User: The target is the sulfur carrier subunit of molybdopterin synthase, from the Bacteroidota/Chlorobiota group: MMVTVRLPGSLRSFAGNKSECSMDGATVDEVLQNLTKQYAGLRFQLYAESGELRRFVNIFVNKDDIRGLHAGHTNVRTGDVISIIPSIAGG
The starting antibody Fv is: VH: QVQLLESGAELARPGASVKLSCKASGYTFTDYYMQWVRQRPGQGLEWIGAIDPYDGDTRYSQKFKGKATLTADTSSSTASMQLSSLASEDSAVYYCARLEVSEFYWGQGTSVTVSS VL: DIQMTQSPSSLSASLGGKVTITCKANQDIDYYLAWYQHKPGKGPRLLIYYADFLKSGISSRFSGSGSGRDYSFSISNLEPEDAATYYCLQWYSSVVTFGGGTKLEIK

A model of the two together, with the target as the first chain:
Amino acid sequence: MMVTVRLPGSLRSFAGNKSECSMDGATVDEVLQNLTKQYAGLRFQLYAESGELRRFVNIFVNKDDIRGLHAGHTNVRTGDVISIIPSIAGG
Amino acid sequence: QVQLLESGAELARPGASVKLSCKASGYTFTDYYMQWVRQRPGQGLEWIGAIDPYDGDTRYSQKFKGKATLTADTSSSTASMQLSSLASEDSAVYYCARLEVSEFYWGQGTSVTVSS
Amino acid sequence: DIQMTQSPSSLSASLGGKVTITCKANQDIDYYLAWYQHKPGKGPRLLIYYADFLKSGISSRFSGSGSGRDYSFSISNLEPEDAATYYCLQWYSSVVTFGGGTKLEIK
């Protein structure tokens, strides 16, 4: 599945100054893993040492918070938009 | 399910300090920033600052640097704000809040009155 | 800190009408803006987040739009319960700023 990943301003320098990236994957987890494989600098920005997403990283598929869906296992389809949105006060 | 229970009203003299508390329940306390907001009579909301209970990291609005000090006690799931050098303009209702991107949770508010 | 200018400070409108409220930041805030409703005796209620994402369970009569520094919020088909004060909130940096509020009266 080819999806668009929309990056917050604070992360764009880790992804060649792009605001959006096209990524392949069947789930949110697969897309984010492929994103961080292509842009290694995003790894520490998105994931804790445990391998889990950082607490202050919010992920939306289109306009839906994945925590109300299947979290990282949330399925994506071609044309979906994944938005990475920092927590309020988290910077 | 999420509840933020704030401490009781405070009456203070100018120049004094008070410490307000906010006990969280219904969620993992260390997973979310705790934020503090005030509302003076007839005014809108003012953001004071936030604390990450996990590691104690803080953020302050420029106006409240030196006025407010935020702390958190993970053993009691309680966030606290100390207000120092109180003046009459600090008379307000003070709220603790969890302000998430897609969800807001608020305490009931603590009234602070500063009078001579 | 980022400054938010919210307009108007108050307005009156008729049932079934439409109103629009604006917030302007003093710098680009990249859609990091929310709209919420505040009624006396109740906690603030989130309506719109990330400039135009309607919160689950909120009527589609509420909408948001905008980009950069300029953001708008609208209520269509006004109902009596829409009488409240409405605020914007930005969180582009680690510091949060509220707009000054708009008091809406329904006549």
What is the site like?

Reply: It spans the target's C-terminal tail, Ser87 to Gly91, a hydrophobic patch including Phe56, Phe60, Ile85 and Pro86, and charged residues such as Arg6, Arg12, Arg55 and Asp65. Numbering is sequential along each chain. Binder residues carry VH or VL, and the rest are the target's. Nothing here has been made or assayed, so all structures and binding effects are predictions.

User: What does VH p.Tyr33Leu/p.Glu100Asp do?

Reply: It is predicted to boost binding and becomes the baseline. In CDR-H1, VH Leu33 keeps tyrosine's contacts with Phe56 and Ala89 but gives up Gly90, while VH Arg59 gains packing against Ala89. VH Asp100, like the glutamate, only grazes the tail. The smaller leucine may fit better, though neither mutation is isolated.

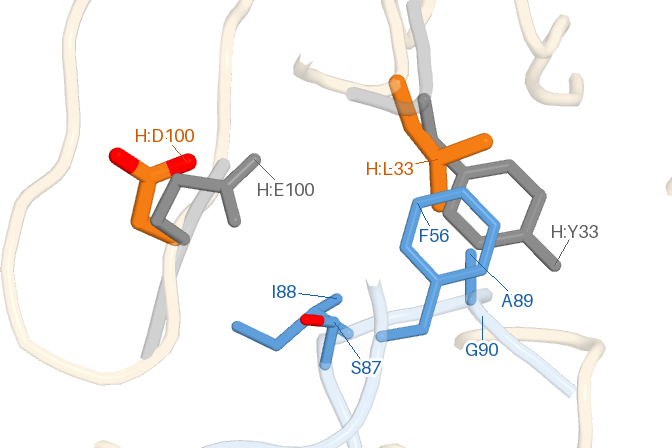
VH p.Tyr33Leu/p.Glu100Asp near Phe56 and Ser87 to Gly90, with old side chains gray, new ones orange and target residues blue. Throughout, dashed lines are the polar contacts of just the one model drawn; some don't hold up in repeat predictions, and the text doesn't count them.

User: And VH p.Asp52Phe/p.Arg59Tyr?

Reply: That is a large predicted loss. In CDR-H2, VH Phe52 touches Arg55 and Phe56 but cannot form aspartate's salt bridge to Arg55. VH Tyr59 lies against Gly90, losing arginine's hydrogen bond to the Ala89 backbone. A new bridge from VH Asp31 to Arg55 apparently cannot compensate.

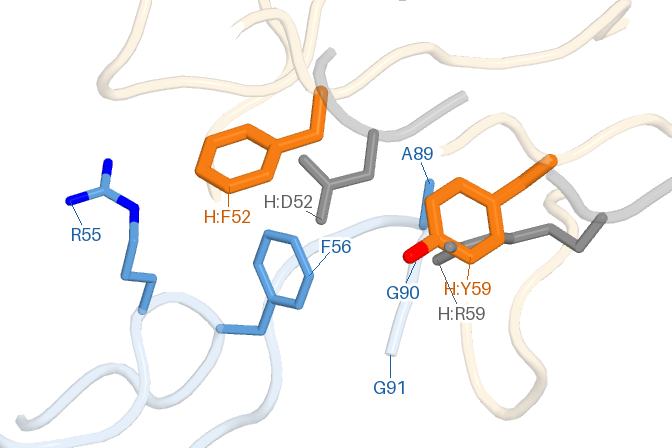
VH p.Asp52Phe/p.Arg59Tyr with Arg55, Phe56 and Ala89 to Gly91.

User: How about VH p.Gln35Val/VL p.Ser94Ile?

Reply: This mutant is far less likely to bind, by the model, which finds no reliable pose. In the baseline, VH Gln35 hydrogen-bonds to the Ile88 backbone and VL Ser94 touches Gly91. Valine's side chain cannot make that bond, a plausible cause.

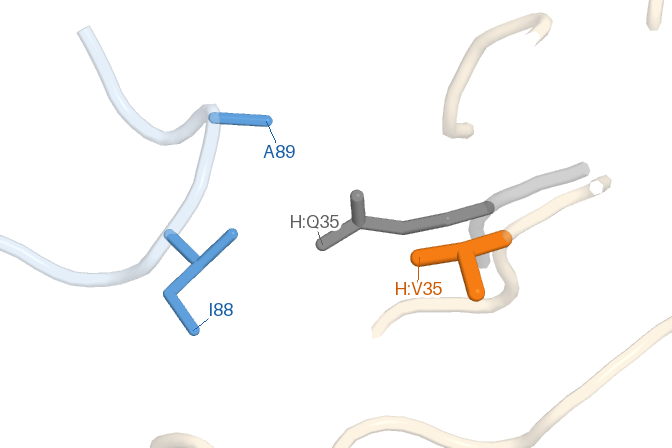
VH p.Gln35Val laid onto the baseline pose, near Ile88 and Ala89.

User: What about VL p.Tyr31Lys/p.Leu89Lys?

Reply: It is predicted to be very harmful, and the pose is uncertain. VL Tyr31 ordinarily rests against Arg6, and VL Leu89 grazes Ile88. The lysines would put positive charge beside an arginine and a hydrophobic side chain, and either could be costly.

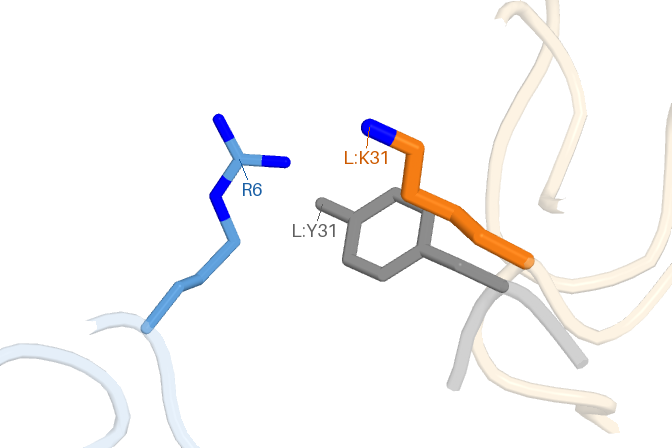
VL p.Tyr31Lys with Arg6.

User: And VH p.Tyr54Asp/VL p.Tyr92Gln?

Reply: This pair is predicted to be harmless but no improvement, so the baseline stays. VH Asp54 keeps tyrosine's contact with Arg55 and adds a salt bridge, while VL position 92 only brushes Gly9 with either residue. The contacts do not explain why the extra bridge brings no net gain.

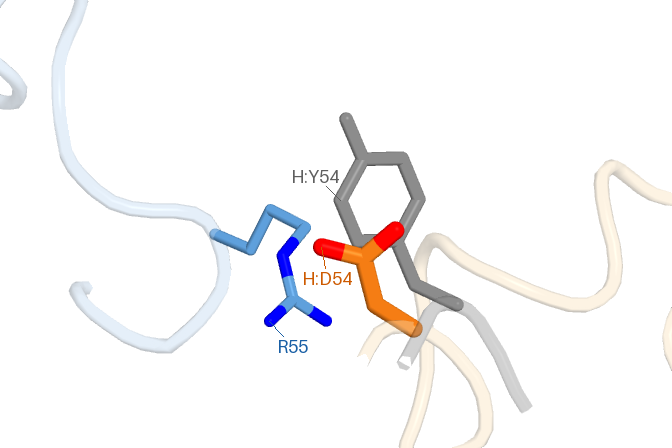
VH p.Tyr54Asp with Arg55.

User: What follows from VH p.Leu33Thr/VL p.Asp52Arg?

Reply: A predicted loss. The shorter VH Thr33 keeps Phe56 but misses Ala89. VL position 52 trades a backbone hydrogen bond with Lys63 for a positive charge near Arg6, probably repulsive. VH Arg59 also lets go of Ala89, and VL Phe53 of Phe60.

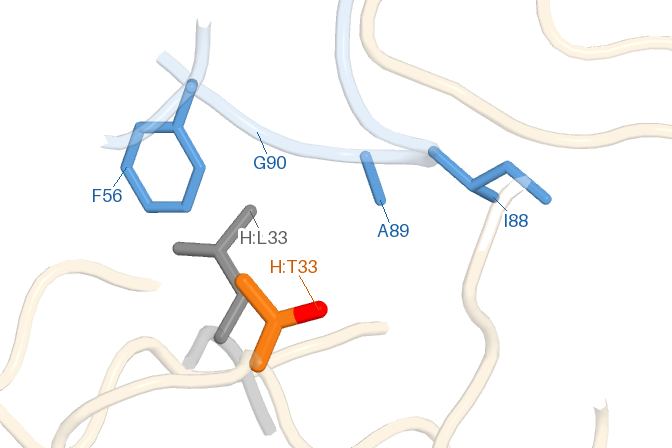
VH p.Leu33Thr with Phe56 and Ile88 to Gly90.

User: And VH p.Leu33Phe/VL p.Tyr50Arg?

Reply: They are predicted to diminish binding. VH Phe33 adds Gly90 to leucine's contacts, but VH Arg59 stops packing against Ala89. In CDR-L2, VL Arg50 retains tyrosine's contact with Ile85 while bringing a like charge close to Arg6, which may contribute.

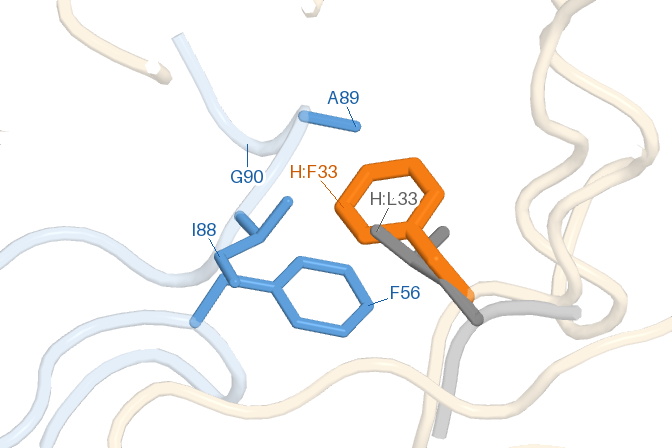
VH p.Leu33Phe with Phe56 and Ile88 to Gly90.

User: How does VH p.Leu99Met/VL p.Asp30Tyr fare?

Reply: It is less likely to bind, by the model. VH Met99 sits against Ile88 as leucine does. The likelier cost is in CDR-L1, where VL Tyr30 touches Ser19 but forfeits aspartate's salt bridge to Arg12 and hydrogen bond to the Gly9 backbone.

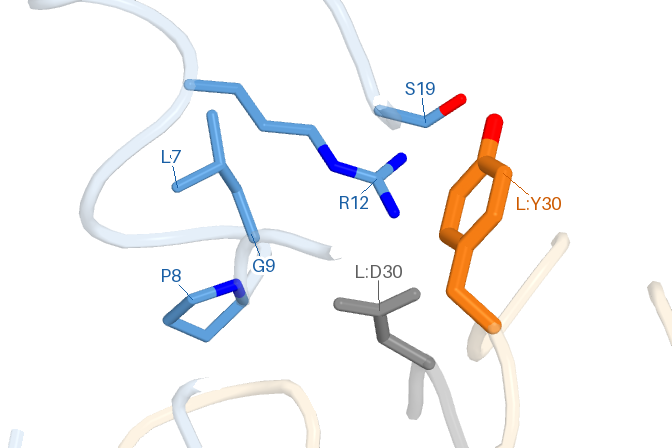
VL p.Asp30Tyr with Leu7 to Gly9, Arg12 and Ser19.

User: What about VH p.Asp52Asn/p.Tyr54Phe?

Reply: The pair is predicted to be harmful. Both positions lose steady contact with Arg55, and VH position 52 also leaves Phe56, although VH Val101 picks up Asn58. Asparagine resembles aspartate without the charge, suggesting that the salt bridge helps hold this loop in place.

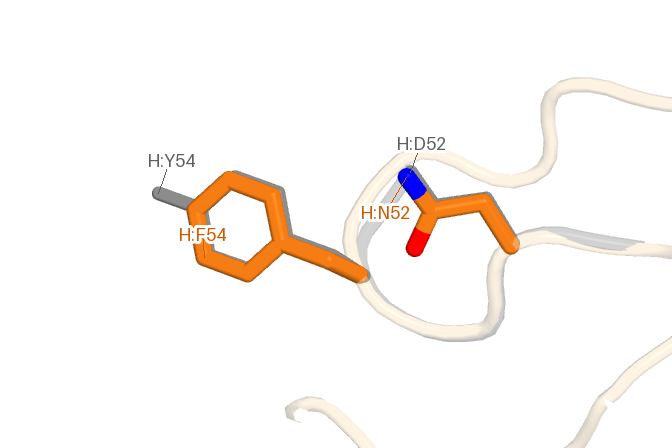
VH p.Asp52Asn/p.Tyr54Phe, with the baseline binder laid onto the new pose and no target residue close enough to draw.

User: And VH p.Ala50Leu/VL p.Tyr32Lys?

Reply: Predicted binding drops, and the pose shifts. VH position 50 still only grazes Ala89. VL Lys32 abandons tyrosine's contacts with Pro8, Ile85 and Pro86, a nonpolar surface probably ill suited to charge, and just brushes Ser10. Despite new VL contacts elsewhere, VH Gln35 and VH Arg59 lose their hydrogen bonds to the tail.

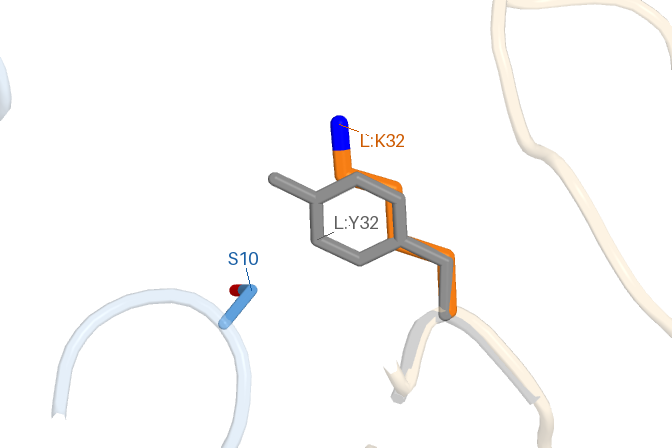
VL p.Tyr32Lys near Ser10, with the baseline binder laid onto the new pose.

User: What does VH p.Asp100Gly/VL p.Leu89Phe do?

Reply: It gives a predicted loss, which the contacts do not clearly explain. VL Phe89 meets Ile88 more fully than leucine and VH Val101 gains Asn58, but VL Val96 loses Ala89. VH position 100 remains marginal, though glycine might loosen CDR-H3.

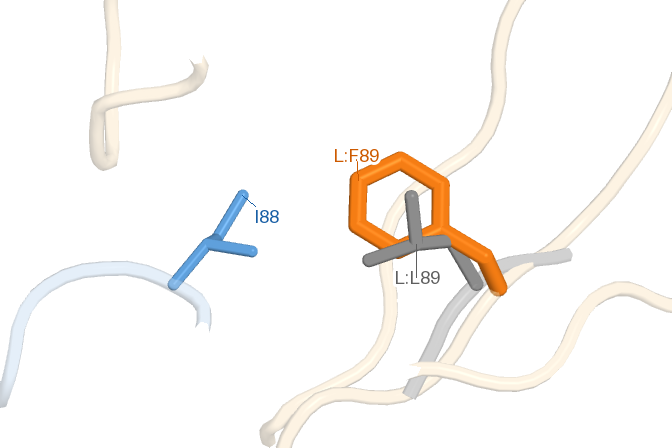
VL p.Leu89Phe with Ile88.

User: And VH p.Asp52Trp/p.Phe104Arg?

Reply: They are predicted to diminish binding sharply. VH Trp52 lies against Arg55 and Phe56 without the salt bridge. VH Arg104 replaces phenylalanine's packing on Ile88 with a glancing contact, and VH Arg59 stops packing against Ala89. Aromatic bulk again seems a poor substitute for VH Asp52's charge.

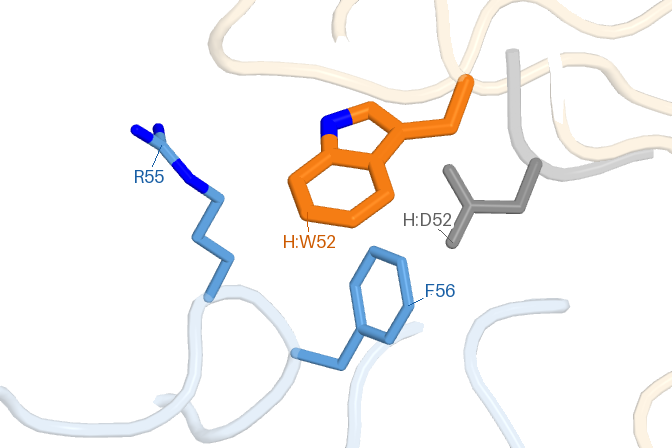
VH p.Asp52Trp with Arg55 and Phe56.

User: How about VL p.Tyr32Leu/p.Ser94Phe?

Reply: This is a predicted gain, and both mutations join the baseline. VL Leu32 keeps Pro86 while releasing Pro8 and Ile85. In CDR-L3, VL Phe94 covers Gly90 as well as serine's partner, Gly91. Glycines leave their backbone exposed, which may suit a flat ring, but the credit cannot be divided.

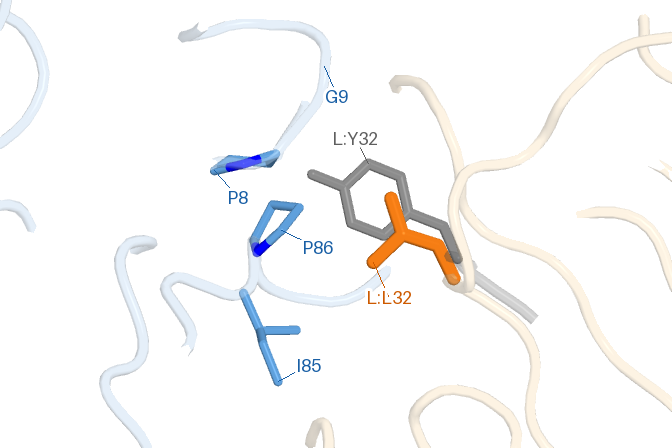
VL p.Tyr32Leu with Pro8, Gly9, Ile85 and Pro86.

User: And VH p.Leu33Tyr/VL p.Leu32Lys?

Reply: The predicted loss is large, with no trustworthy pose. The baseline leucines contact Phe56 and Ala89 from VH, and Pro86 from VL. Since the starting design accommodates VH Tyr33, lysine beside the proline is the stronger suspect.

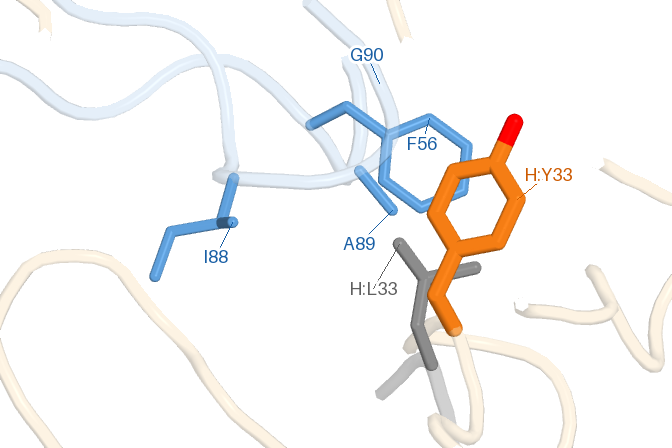
VH p.Leu33Tyr with Phe56 and Ile88 to Gly90.

User: What about VH p.Arg59Leu/VL p.Tyr50Glu?

Reply: This mutant is much less likely to bind, by the model, and cannot be placed confidently. Leucine cannot supply VH Arg59's hydrogen bond to Ala89. Glutamate might complement Arg6, but it removes the VL Tyr50 ring that lies against Arg6 and Ile85.

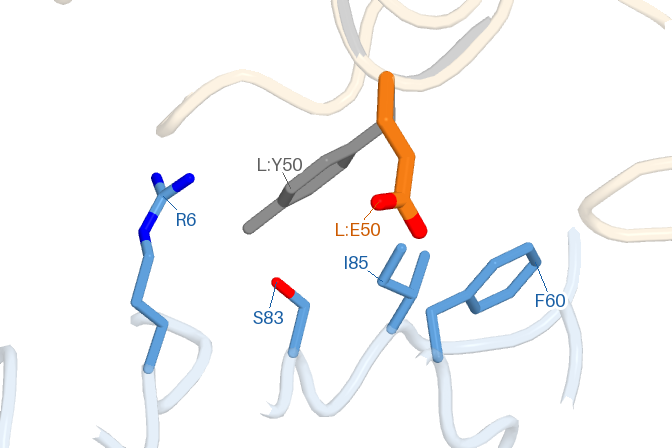
VL p.Tyr50Glu laid onto the baseline pose, near Arg6, Phe60, Ser83 and Ile85.

User: And VH p.Leu99Val/VL p.Tyr50Trp?

Reply: They are predicted to be strongly harmful, leaving the pose unresolved. Valine may be too short to match VH Leu99's contact with Ile88, and tryptophan too large for VL Tyr50's place beside Arg6 and Ile85.

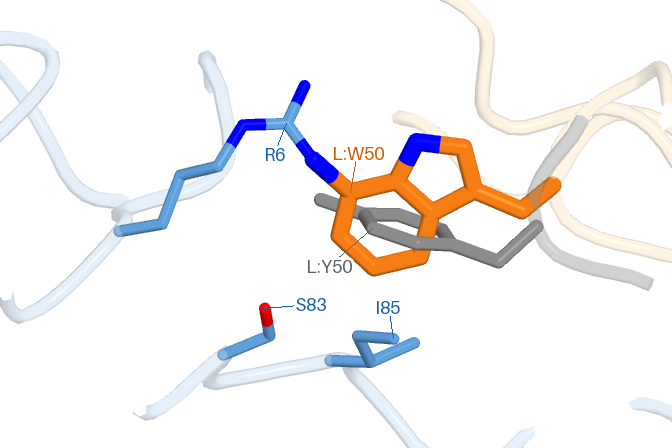
VL p.Tyr50Trp with Arg6, Ser83 and Ile85.

User: What does VH p.Tyr54Glu/p.Phe104Val do?

Reply: It is predicted to be helpful and becomes the baseline. VH Glu54 keeps the contact with Arg55 and adds a salt bridge. VH Val104 gives up what is by now a marginal contact with Ile88, and VH Ser102 gains a hydrogen bond to Asp65. VH Asp54 also bridges Arg55 without a net gain, so glutamate's reach or the accompanying mutation may matter.

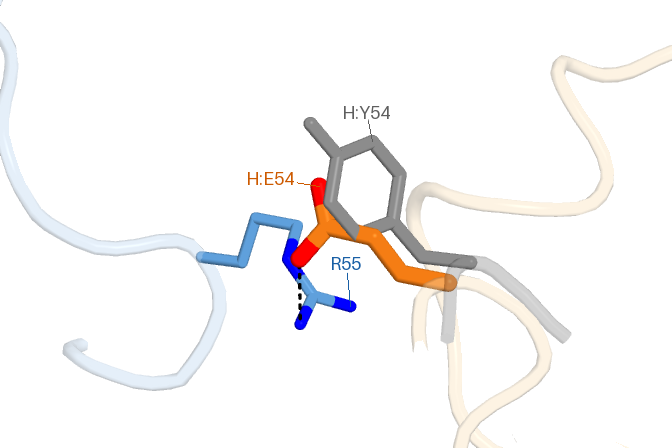
VH p.Tyr54Glu with Arg55.

User: And VH p.Arg59Leu/VL p.Phe94Tyr?

Reply: These are predicted to diminish binding, so neither is kept. VL Tyr94 covers both glycines as phenylalanine does, but VH Leu59 only grazes Ala89, and VL Phe53 loses Asn62. The missing hydrogen bond to the Ala89 backbone is the likeliest cause.

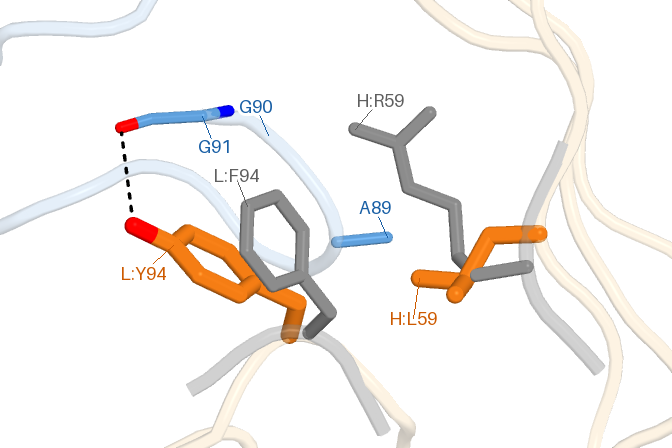
VL p.Phe94Tyr/VH p.Arg59Leu with Ala89 to Gly91.

User: Which design is best overall?

Reply: The one carrying VH p.Tyr33Leu/p.Tyr54Glu/p.Glu100Asp/p.Phe104Val and VL p.Tyr32Leu/p.Ser94Phe. By the model, it is far more likely to bind than the start, and its interface is confidently placed.

Its sequence is: VH: QVQLLESGAELARPGASVKLSCKASGYTFTDYLMQWVRQRPGQGLEWIGAIDPEDGDTRYSQKFKGKATLTADTSSSTASMQLSSLASEDSAVYYCARLDVSEVYWGQGTSVTVSS VL: DIQMTQSPSSLSASLGGKVTITCKANQDIDYLLAWYQHKPGKGPRLLIYYADFLKSGISSRFSGSGSGRDYSFSISNLEPEDAATYYCLQWYSFVVTFGGGTKLEIK

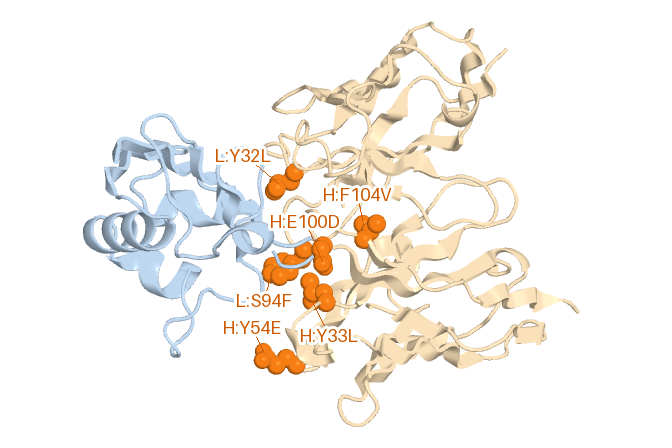
The final complex, with the target pale blue, the binder pale orange and side chains that differ from the start as orange spheres.

User: What does this target want from a binder?

Reply: The predictions favor gripping the tail by both backbone and side chains. VH Gln35, VH Arg59 and VL Trp91 hydrogen-bond to the backbones of Ile88, Ala89 and Pro86, respectively. Nonpolar residues surround them: VH Leu99 at Ile88, VH Leu33 at Phe56 and Ala89, VL Leu32 at Pro86, and the VL Phe94 ring over the terminal glycines. VH Val101, VL Tyr49, VL Tyr50 and VL Phe53 cover the Phe60 and Ile85 patch.

The predictions also favor acids facing the arginines, with VH Asp52 and VH Glu54 at Arg55, and VL Asp30 at Arg12. They disfavor neutralizing VH Asp52 or VL Asp30, removing the tail's hydrogen-bond partners, replacing VL Tyr50, and placing positive charge near Arg6, Pro86 or Ile88. Because the mutations come in pairs, each single-position preference remains an inference.